# Tuning a minibinder against LSm1, swap by swap

The target is U6 snRNA-associated Sm-like protein LSm1 from Chytridiomycetes.

Target sequence: MDSFLPGAASLVDCVDKKLLVILRDGRKLIGYLRSYDQFANLVLQDTMERMYHNDTYGEEYRGMFVVRGENVVLLGELDEEREAMHLRSLREVPSAEINAIVKKEAEARKQMDLVTGKILHARGFCVDFAETDHY

Starting binder: PEEIYVRRIFFMFPLPNGEIVVLSYNVDNEEELLAAIAKDLAEIYPDDPDEFEEAMERVEEALEELEEEEQ

Predicted starting complex, target first:
């Protein structure tokens, strides 16, 4: 067992099941797994991209979607009954509304990081961010 | 857990030799889950602590995404 590591063949039990896919960039996809290959590239059918914020969610239909295995962080076999009950407890909104909130929050965090860097520099610490301050 | 609506989860870890390791777990207890994953990742990356830590970070971020924003 310890000397043998399972590969993409472990996904055979997931064919034709509804999956949650979490990508390296944080996107979440919901779709039915129709095929995979030895590199864990996935073909999903009826794919929705779903975004959550507090008690709301939004979805965008993607249809037949190919996911490269290197971009997959997590696959989850969805419990469709529990998923449906969970979504009923949430309020569906347009995905653009959620995207705007996420963008505003990301900008606020970026501004906080910049302020922290300036404070450290003013106190004689060298701050080496991989960003260009003045070009 | 009441916020988690998946039965099983799978993590994909590409190896330097081009192979893909696929680990699967039942979602029963998050603390036991992380310990099991860490044990398996230590076996996958026995000589590369930087890869181990990066893989664990990705696992933790993915589990947070699965549970949504907690507050």
């Amino acid at each position: 067992m310890d000397s043998f590591l399972p590969g993409a063949a472990s996904l055979v039990d997931c064919v034709d099941k509804k999956l949650l896919v979490i990508l390296r960039d944080g996107r979440k996809l919901i779709g039915y797994l129709r095929s995979y290959d030895q590199f864990a590239n996935l073909v999903l059918q009826d794919t929705m991209e779903r975004m959550y914020h507090n008690d709301t969610y939004g979805e965008e239909y993607r249809g037949m979607f190919v996911v490269r295995g290197e971009n997959v962080v997590l696959l989850g076999e969805l419990d469709e009954e529990r998923e449906a009950m969970h979504l009923r407890s949430l309020r569906e909104v347009p995905s653009a509304e959620i995207n705007a909130i996420v963008k505003k929050e990301a900008e606020a965090r970026k501004q906080m990081d910049l302020v922290t860097g300036k404070i450290l520099h003013a106190r004689g610490f060298c701050v080496d961010f991989a960003e260009t301050d003045h070009y | 857990p009441e916020e988690i609506y998946v039965r099983r989860i799978f993590f994909m870890f590409p190896l330097p030799n081009g192979e893909i390791v696929v680990l699967s777990y039942n979602v029963d207890n998050e603390e036991e889950l992380l310990a099991a994953i860490a044990k398996d990742l230590a076996e996958i990356y026995p000589d590369d602590p930087d890869e181990f830590e990066e893989a664990m970070e990705r696992v933790e971020e993915a589990l947070e995404e699965l549970e949504e924003e907690e507050q």

All structures and binding effects described here are computer predictions, not laboratory measurements.

## Trial 1: arginine 7 to serine, isoleucine 9 to phenylalanine, phenylalanine 11 to asparagine

What do three swaps in the binder's first strand do?

Result: The variant ranks far worse than the starting design, which remains the reference. Binder Arg7 originally pairs backbones with target Glu77 and forms a salt bridge to Asp79, while binder Ile9 and Phe11 rest on target Leu74. The variant has no reliable predicted placement, and no single swap can be blamed.

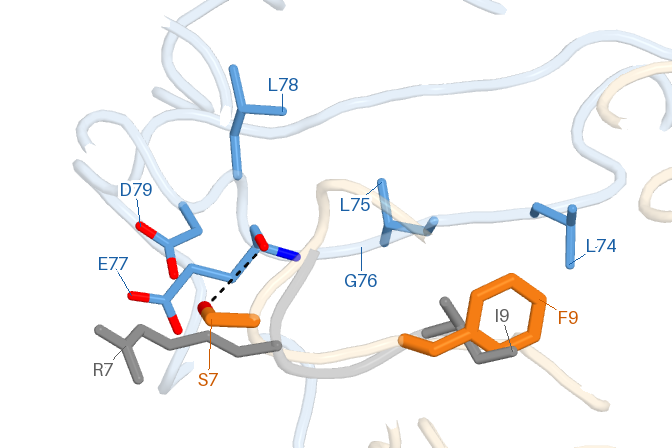
Arginine 7 to serine and isoleucine 9 to phenylalanine, with old side chains gray, new ones orange and target Leu74 through Asp79 blue. Throughout, dashed lines are the polar contacts of just the one model drawn; the text goes by what most predictions agree on, which may be fewer bonds.

## Trial 2: leucine 66 to aspartate

How does an acid fare here in the binder's second helix?

Result: It ranks worse. Leu66 only grazes target Leu20, Ile22 and Leu74, yet with aspartate the binding arrangement becomes uncertain. A charge is probably costly beside these hydrophobic residues.

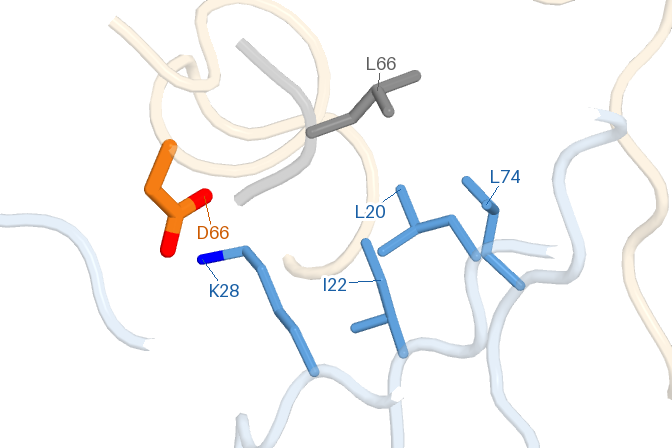
Leucine 66 to aspartate, overlaid on the reference pose near target Leu20, Ile22 and Leu74.

## Trial 3: isoleucine 4 to glycine

What if the binder's opening loop sheds a side chain?

Result: The swap comes out ahead in the prediction and joins the reference. Ile4 hardly reaches target Arg82, whereas Gly4 hydrogen-bonds to it through the backbone. Glycine's flexibility may let the loop adopt the necessary shape.

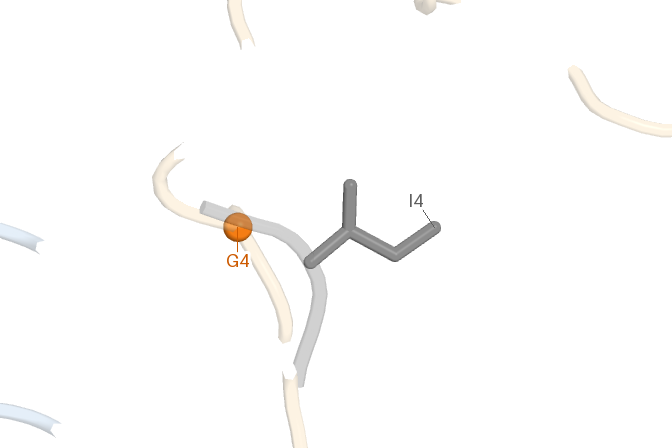
Isoleucine 4 to glycine, with no target residue near enough to draw.

## Trial 4: isoleucine 20 to proline

How does the binder's second strand respond to proline?

Result: Predicted affinity is about the same, so the reference stays. Both residues lie against target Phe39, and binder Glu19 gains contact with target Gln38 and Phe39 without evident benefit.

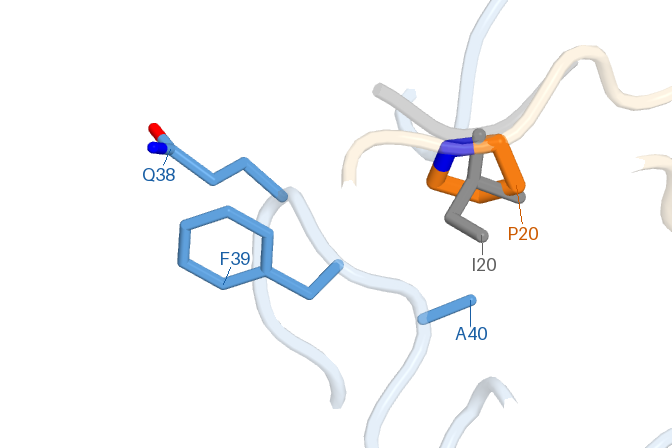
Isoleucine 20 to proline beside target Gln38, Phe39 and Ala40.

## Trial 5: isoleucine 44 to threonine, glutamate 68 to histidine, glutamate 70 to arginine

What happens when both binder helices change?

Result: The combination underperforms in silico. Ile44 and Glu68 lose their light touches on target Leu5 and Lys28, respectively. Backbone hydrogen bonds from binder Glu70 to target His86 and binder Gly4 to target Arg82 also vanish, though the responsible swap is unclear.

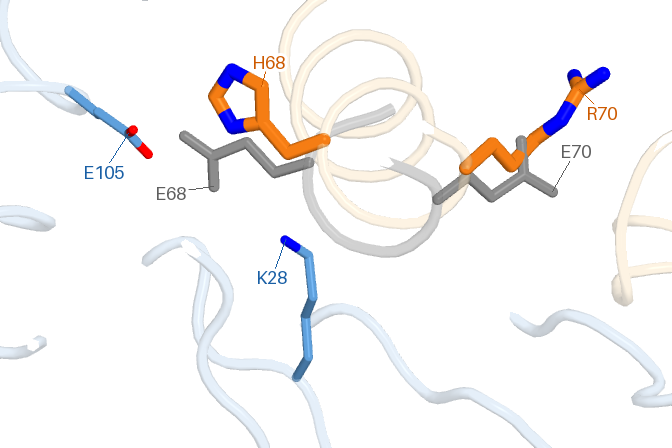
Glutamate 68 to histidine and glutamate 70 to arginine near target Lys28 and Glu105, with the old binder overlaid on the new pose.

## Trial 6: phenylalanine 10 to tyrosine

Does a hydroxyl on this first-strand ring matter?

Result: The ranking hardly moves, and Phe10 stays. Tyrosine keeps contact with target Cys14 and Leu75 and adds a hydrogen bond to Glu77, but leaves Leu11. Binder Arg8 also loses its salt bridge to target Glu77, so gains and losses may cancel.

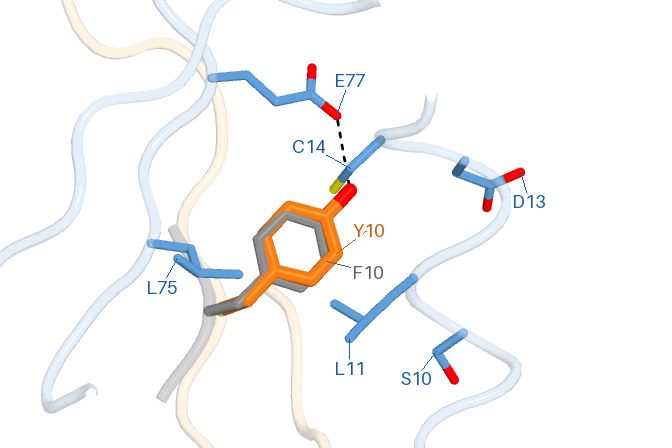
Phenylalanine 10 to tyrosine among target Leu11, Cys14, Leu75 and Glu77.

## Trial 7: glutamate 70 to glutamine

What does removing a charge near the binder's end do?

Result: The two designs rank about level, leaving the reference unchanged. A backbone hydrogen bond to target His86 fades to a glancing contact, suggesting that this bond contributes little alone.

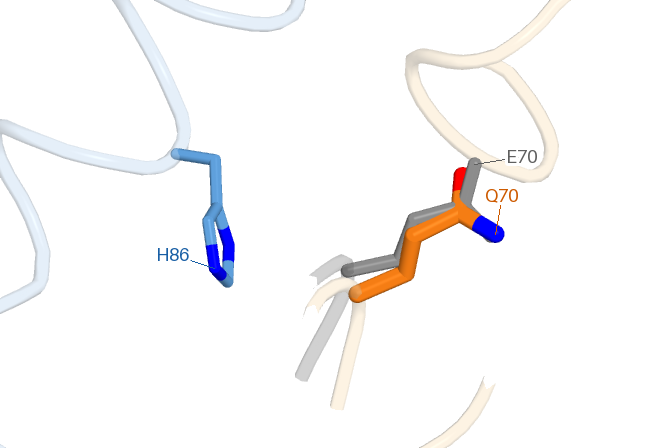
Glutamate 70 to glutamine beside target His86.

## Trial 8: alanine 62 to methionine

What if this small second-helix residue grows?

Result: Predicted affinity is lower. Ala62 sits against target Leu74, while methionine meets Val73 instead. Binder Phe11 loses target Leu74, and binder Tyr5 loses its hydrogen bond to target Tyr52. The extra bulk may disturb a close fit.

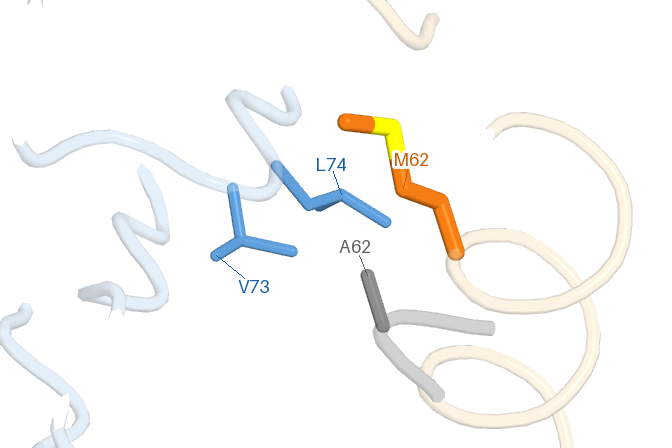
Alanine 62 to methionine beside target Val73 and Leu74.

## Trial 9: methionine 12 to arginine

How does a positive charge fare at this first-strand position?

Result: Arginine outperforms methionine in silico and is carried forward. Met12 touches target Leu11, Ala40, Val72 and Leu75. Arg12 lies against target Ala40 and Gly69 and hydrogen-bonds to the backbones of Phe39 and Gly69, whose carbonyl oxygens likely suit its hydrogen-donating tip.

Other contacts shift too. Binder Arg8 gains a salt bridge to target Asp13, and binder Ile20 pairs backbones with target Gly7 as binder Val22 releases target Pro6.

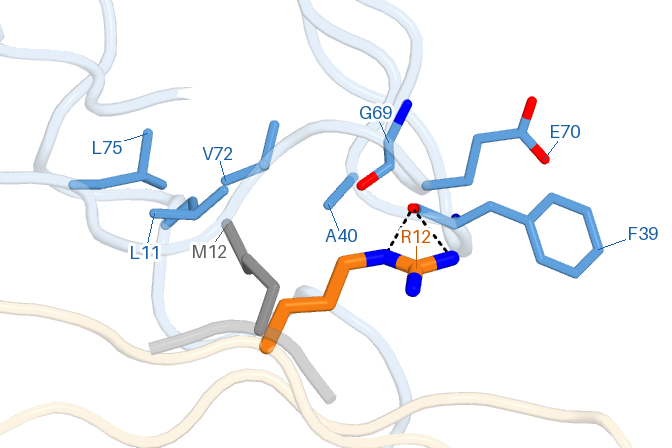
Methionine 12 to arginine among target Leu11, Phe39, Ala40 and Gly69.

## Trial 10: tyrosine 5 to phenylalanine, aspartate 40 to tyrosine, leucine 66 to methionine

What follows from changing the opening loop and both helices?

Result: The variant comes out far behind in the prediction, and it docks differently. Tyr5 had hydrogen-bonded to target Tyr52 and Asp79 while nestling among Leu78, Arg82, Glu83 and His86. Neither Phe5 nor Met66 holds a lasting contact, and binder residue 40 moves from target Phe4 to Leu20, Ile22 and Lys28. The missing hydroxyl is only one possible cause.

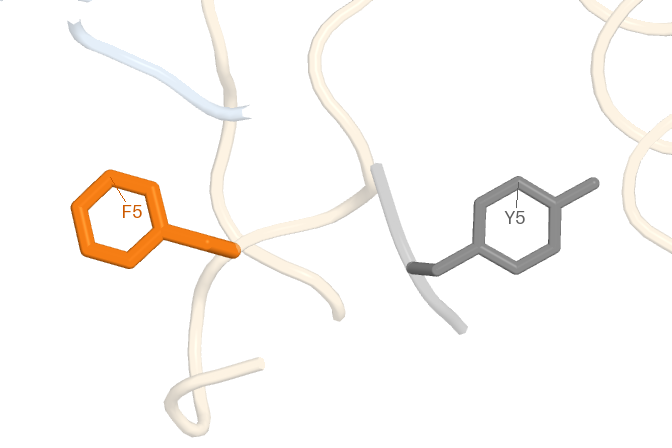
Tyrosine 5 to phenylalanine, with the old binder overlaid on the new pose and no target residue within drawing range.

## Trial 11: arginine 8 to glutamate

What does reversing this first-strand charge do?

Result: It is expected to reduce affinity sharply. Arg8 forms salt bridges with target Asp13 and Glu77. Glutamate keeps the backbone bond to Glu77 but puts like charges together, probably causing repulsion. Binder Arg7 also loses its bridge to target Asp79.

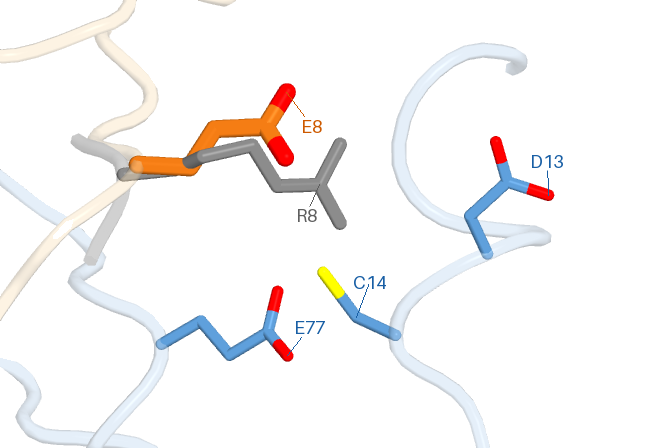
Arginine 8 to glutamate near target Asp13, Cys14 and Glu77.

## Trial 12: phenylalanine 10 to tryptophan

How does a larger ring compare?

Result: It ranks about the same, so Phe10 remains. Tryptophan retains the ring's contacts and hydrogen-bonds to the backbone of target Ser10. Losses elsewhere, including the bridge from binder Arg8 to target Glu77, may offset that gain.

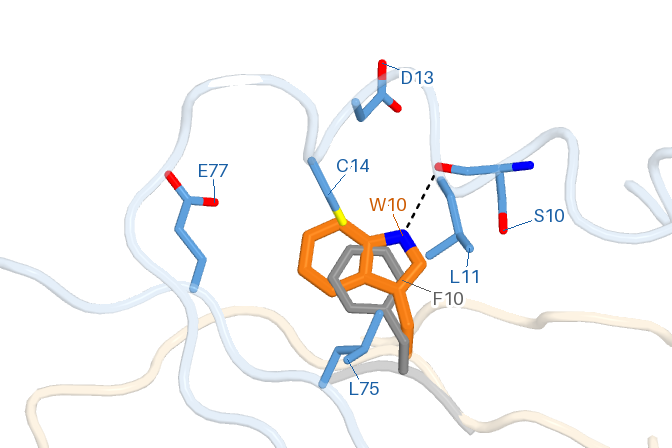
Phenylalanine 10 to tryptophan among target Ser10, Leu11, Cys14 and Leu75.

## Trial 13: phenylalanine 11 to tyrosine

What about a hydroxyl on the next ring along?

Result: This swap ranks worse. Both rings rest on target Leu74, so the contacts do not explain the drop.

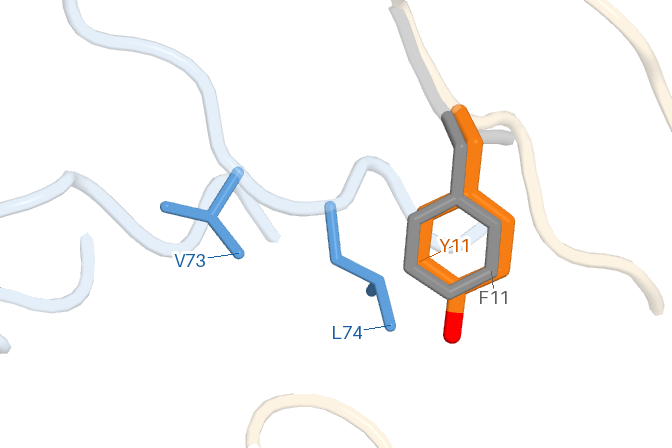
Phenylalanine 11 to tyrosine beside target Val73 and Leu74.

## Trial 14: arginine 8 to alanine

What if this position becomes small and neutral?

Result: Predicted affinity is far lower. The backbone bond to target Glu77 survives, but the salt bridges from binder positions 7 and 8 disappear. Since alanine brings no repulsion, losing arginine itself probably explains much of the glutamate outcome too.

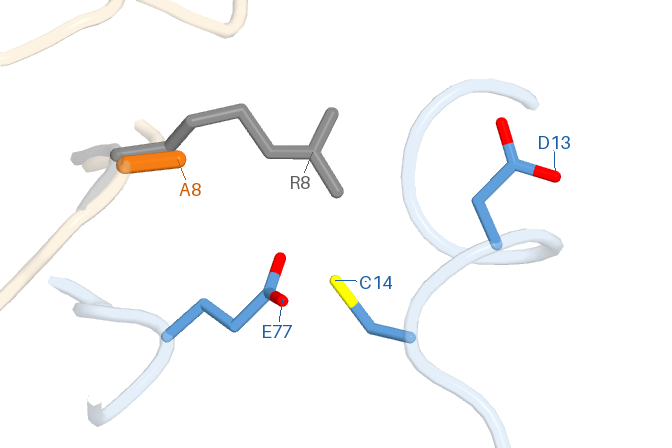
Arginine 8 to alanine near target Asp13, Cys14 and Glu77.

## Trial 15: isoleucine 9 to histidine

How does a polar ring fare in the first strand?

Result: It underperforms heavily in silico. Ile9 leans on target Leu74, whereas the histidine variant cannot be placed with confidence. Histidine likely matches this greasy surface poorly in both shape and polarity.

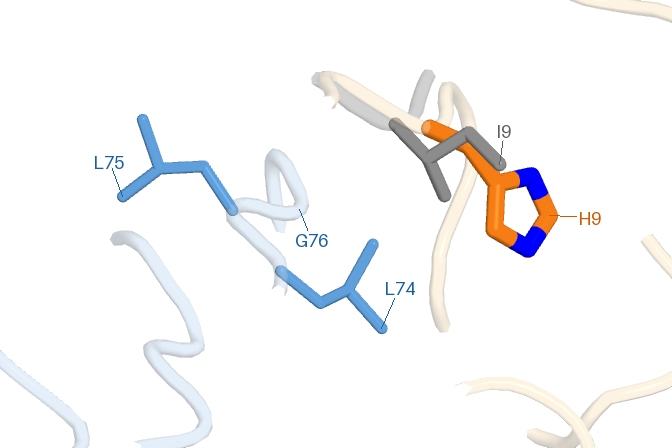
Isoleucine 9 to histidine beside target Leu74, Leu75 and Gly76.

## Trial 16: phenylalanine 11 to methionine, arginine 12 to glutamine, valine 21 to lysine

What happens when both strands change together?

Result: The trio comes out behind in the prediction. Met11 still meets target Leu74, and Lys21, like valine, only skims the target. Gln12 lacks arginine's hydrogen bonds to target Phe39 and Gly69, a plausible cause that this trial cannot isolate.

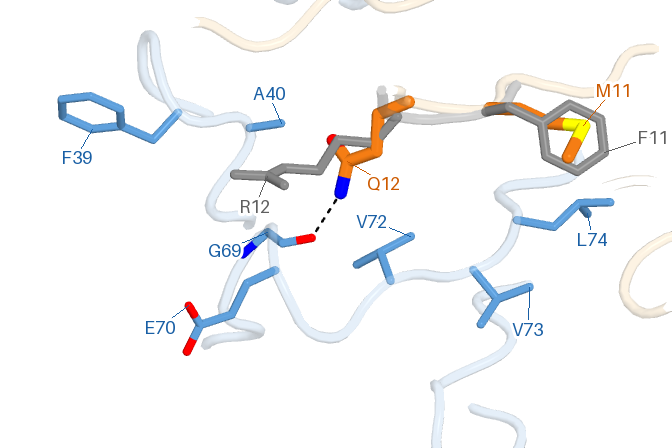
Arginine 12 to glutamine and phenylalanine 11 to methionine near target Phe39, Gly69 and Leu74.

## Trial 17: arginine 8 to methionine, lysine 39 to glutamate, alanine 62 to glutamate

How does a more negative binder compare?

Result: It ranks far worse, with no dependable docking arrangement. The swaps remove Arg8's charge and put an acid where Ala62 meets target Leu74, and either could hurt. Binder Lys39 has no stable target contact to lose.

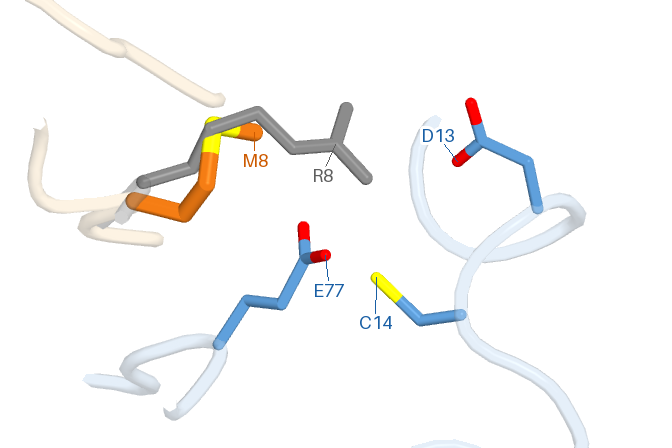
Arginine 8 to methionine, overlaid on the reference pose near target Asp13 and Glu77.

## Trial 18: isoleucine 9 to valine, glutamate 61 to arginine, glutamate 69 to alanine

What comes of trimming a strand residue and replacing two second-helix acids?

Result: The set is expected to enhance affinity and becomes the reference. Val9 keeps target Leu74, while binder position 61 makes no lasting contact before or after. Ala69 gives up glutamate's contact with target Leu20 and hydrogen bond to Tyr52, but still touches Lys28 and Tyr52.

Binder Arg12 gains a backbone bond with target Val73, and binder Leu15 reaches target Pro6, although binder Arg8 loses its bridge to target Asp13. No swap can take individual credit.

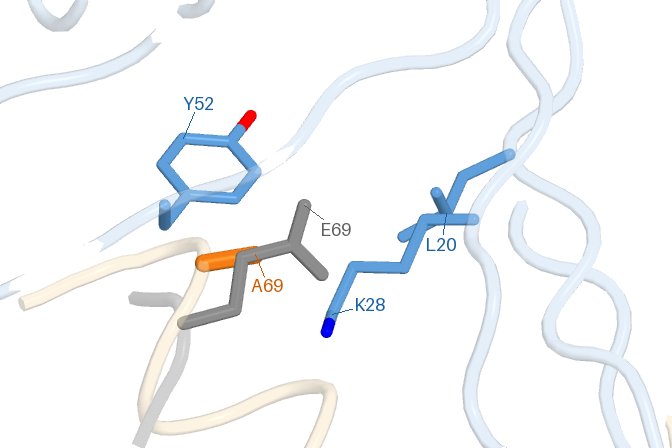
Glutamate 69 to alanine near target Leu20, Lys28 and Tyr52.

## Trial 19: valine 21 to leucine, leucine 34 to arginine, isoleucine 37 to valine

What do swaps in the second strand and first helix bring?

Result: Predicted affinity is lower. Leu21 settles against target Phe4, which valine only brushes, while binder positions 34 and 37 still lack steady target contacts. Binder Arg12 loses target Val72 and Val73, and binder Leu15 loses target Pro6, perhaps through a shift in the binder's fold.

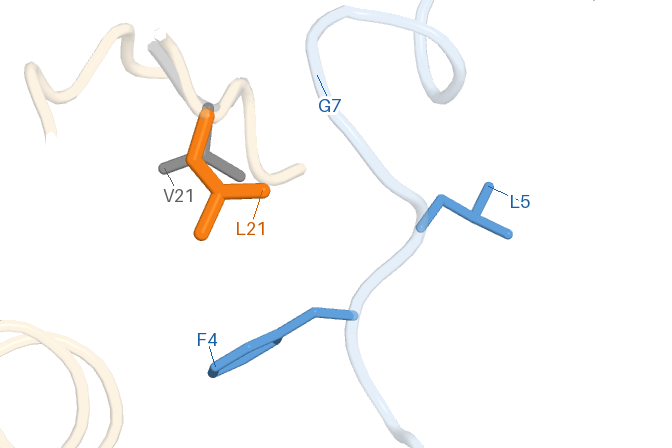
Valine 21 to leucine near target Phe4, Leu5 and Gly7.

## The final design and what LSm1 wants

The best design comes from trial 18 and ranks far better than the start, with a confidently predicted interface. It carries Gly4, Val9, Arg12, Arg61 and Ala69.

Final binder: PEEGYVRRVFFRFPLPNGEIVVLSYNVDNEEELLAAIAKDLAEIYPDDPDEFEEAMERVERALEELEEAEQ

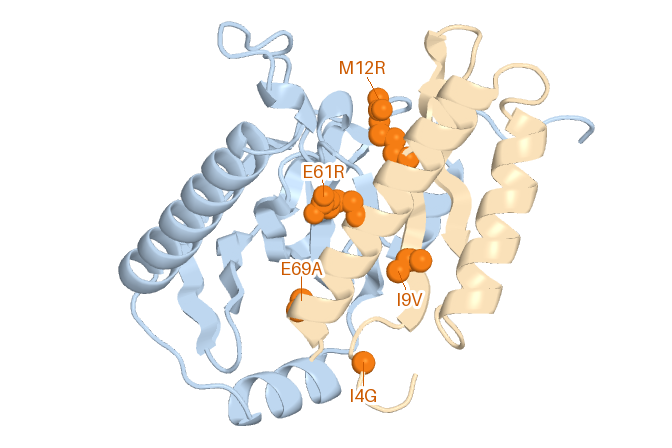
The final complex, with the target pale blue, the binder pale orange and changed side chains as orange spheres.

The predictions favor a binder strand, residues 7 to 12, that pairs backbones with target Val73, Leu75 and Glu77. Along it, they prefer arginine at 8 facing the target's acids, a branched hydrophobic residue at 9 and phenylalanine at 11 against target Leu74, and arginine at 12 to reach backbone oxygens. Position 10 accepts phenylalanine, tyrosine or tryptophan.

Around that strand, the favored binder has a flexible Gly4, keeps the extensive contacts of Tyr5 and the salt bridge of Arg7, and stays small at 62. Positions 20 and 70 tolerate proline and glutamine, respectively. The predictions argue against removing Arg8, adding bulk at 62, or bringing polar groups toward the target's Leu74 patch from binder positions 9, 11 or 66.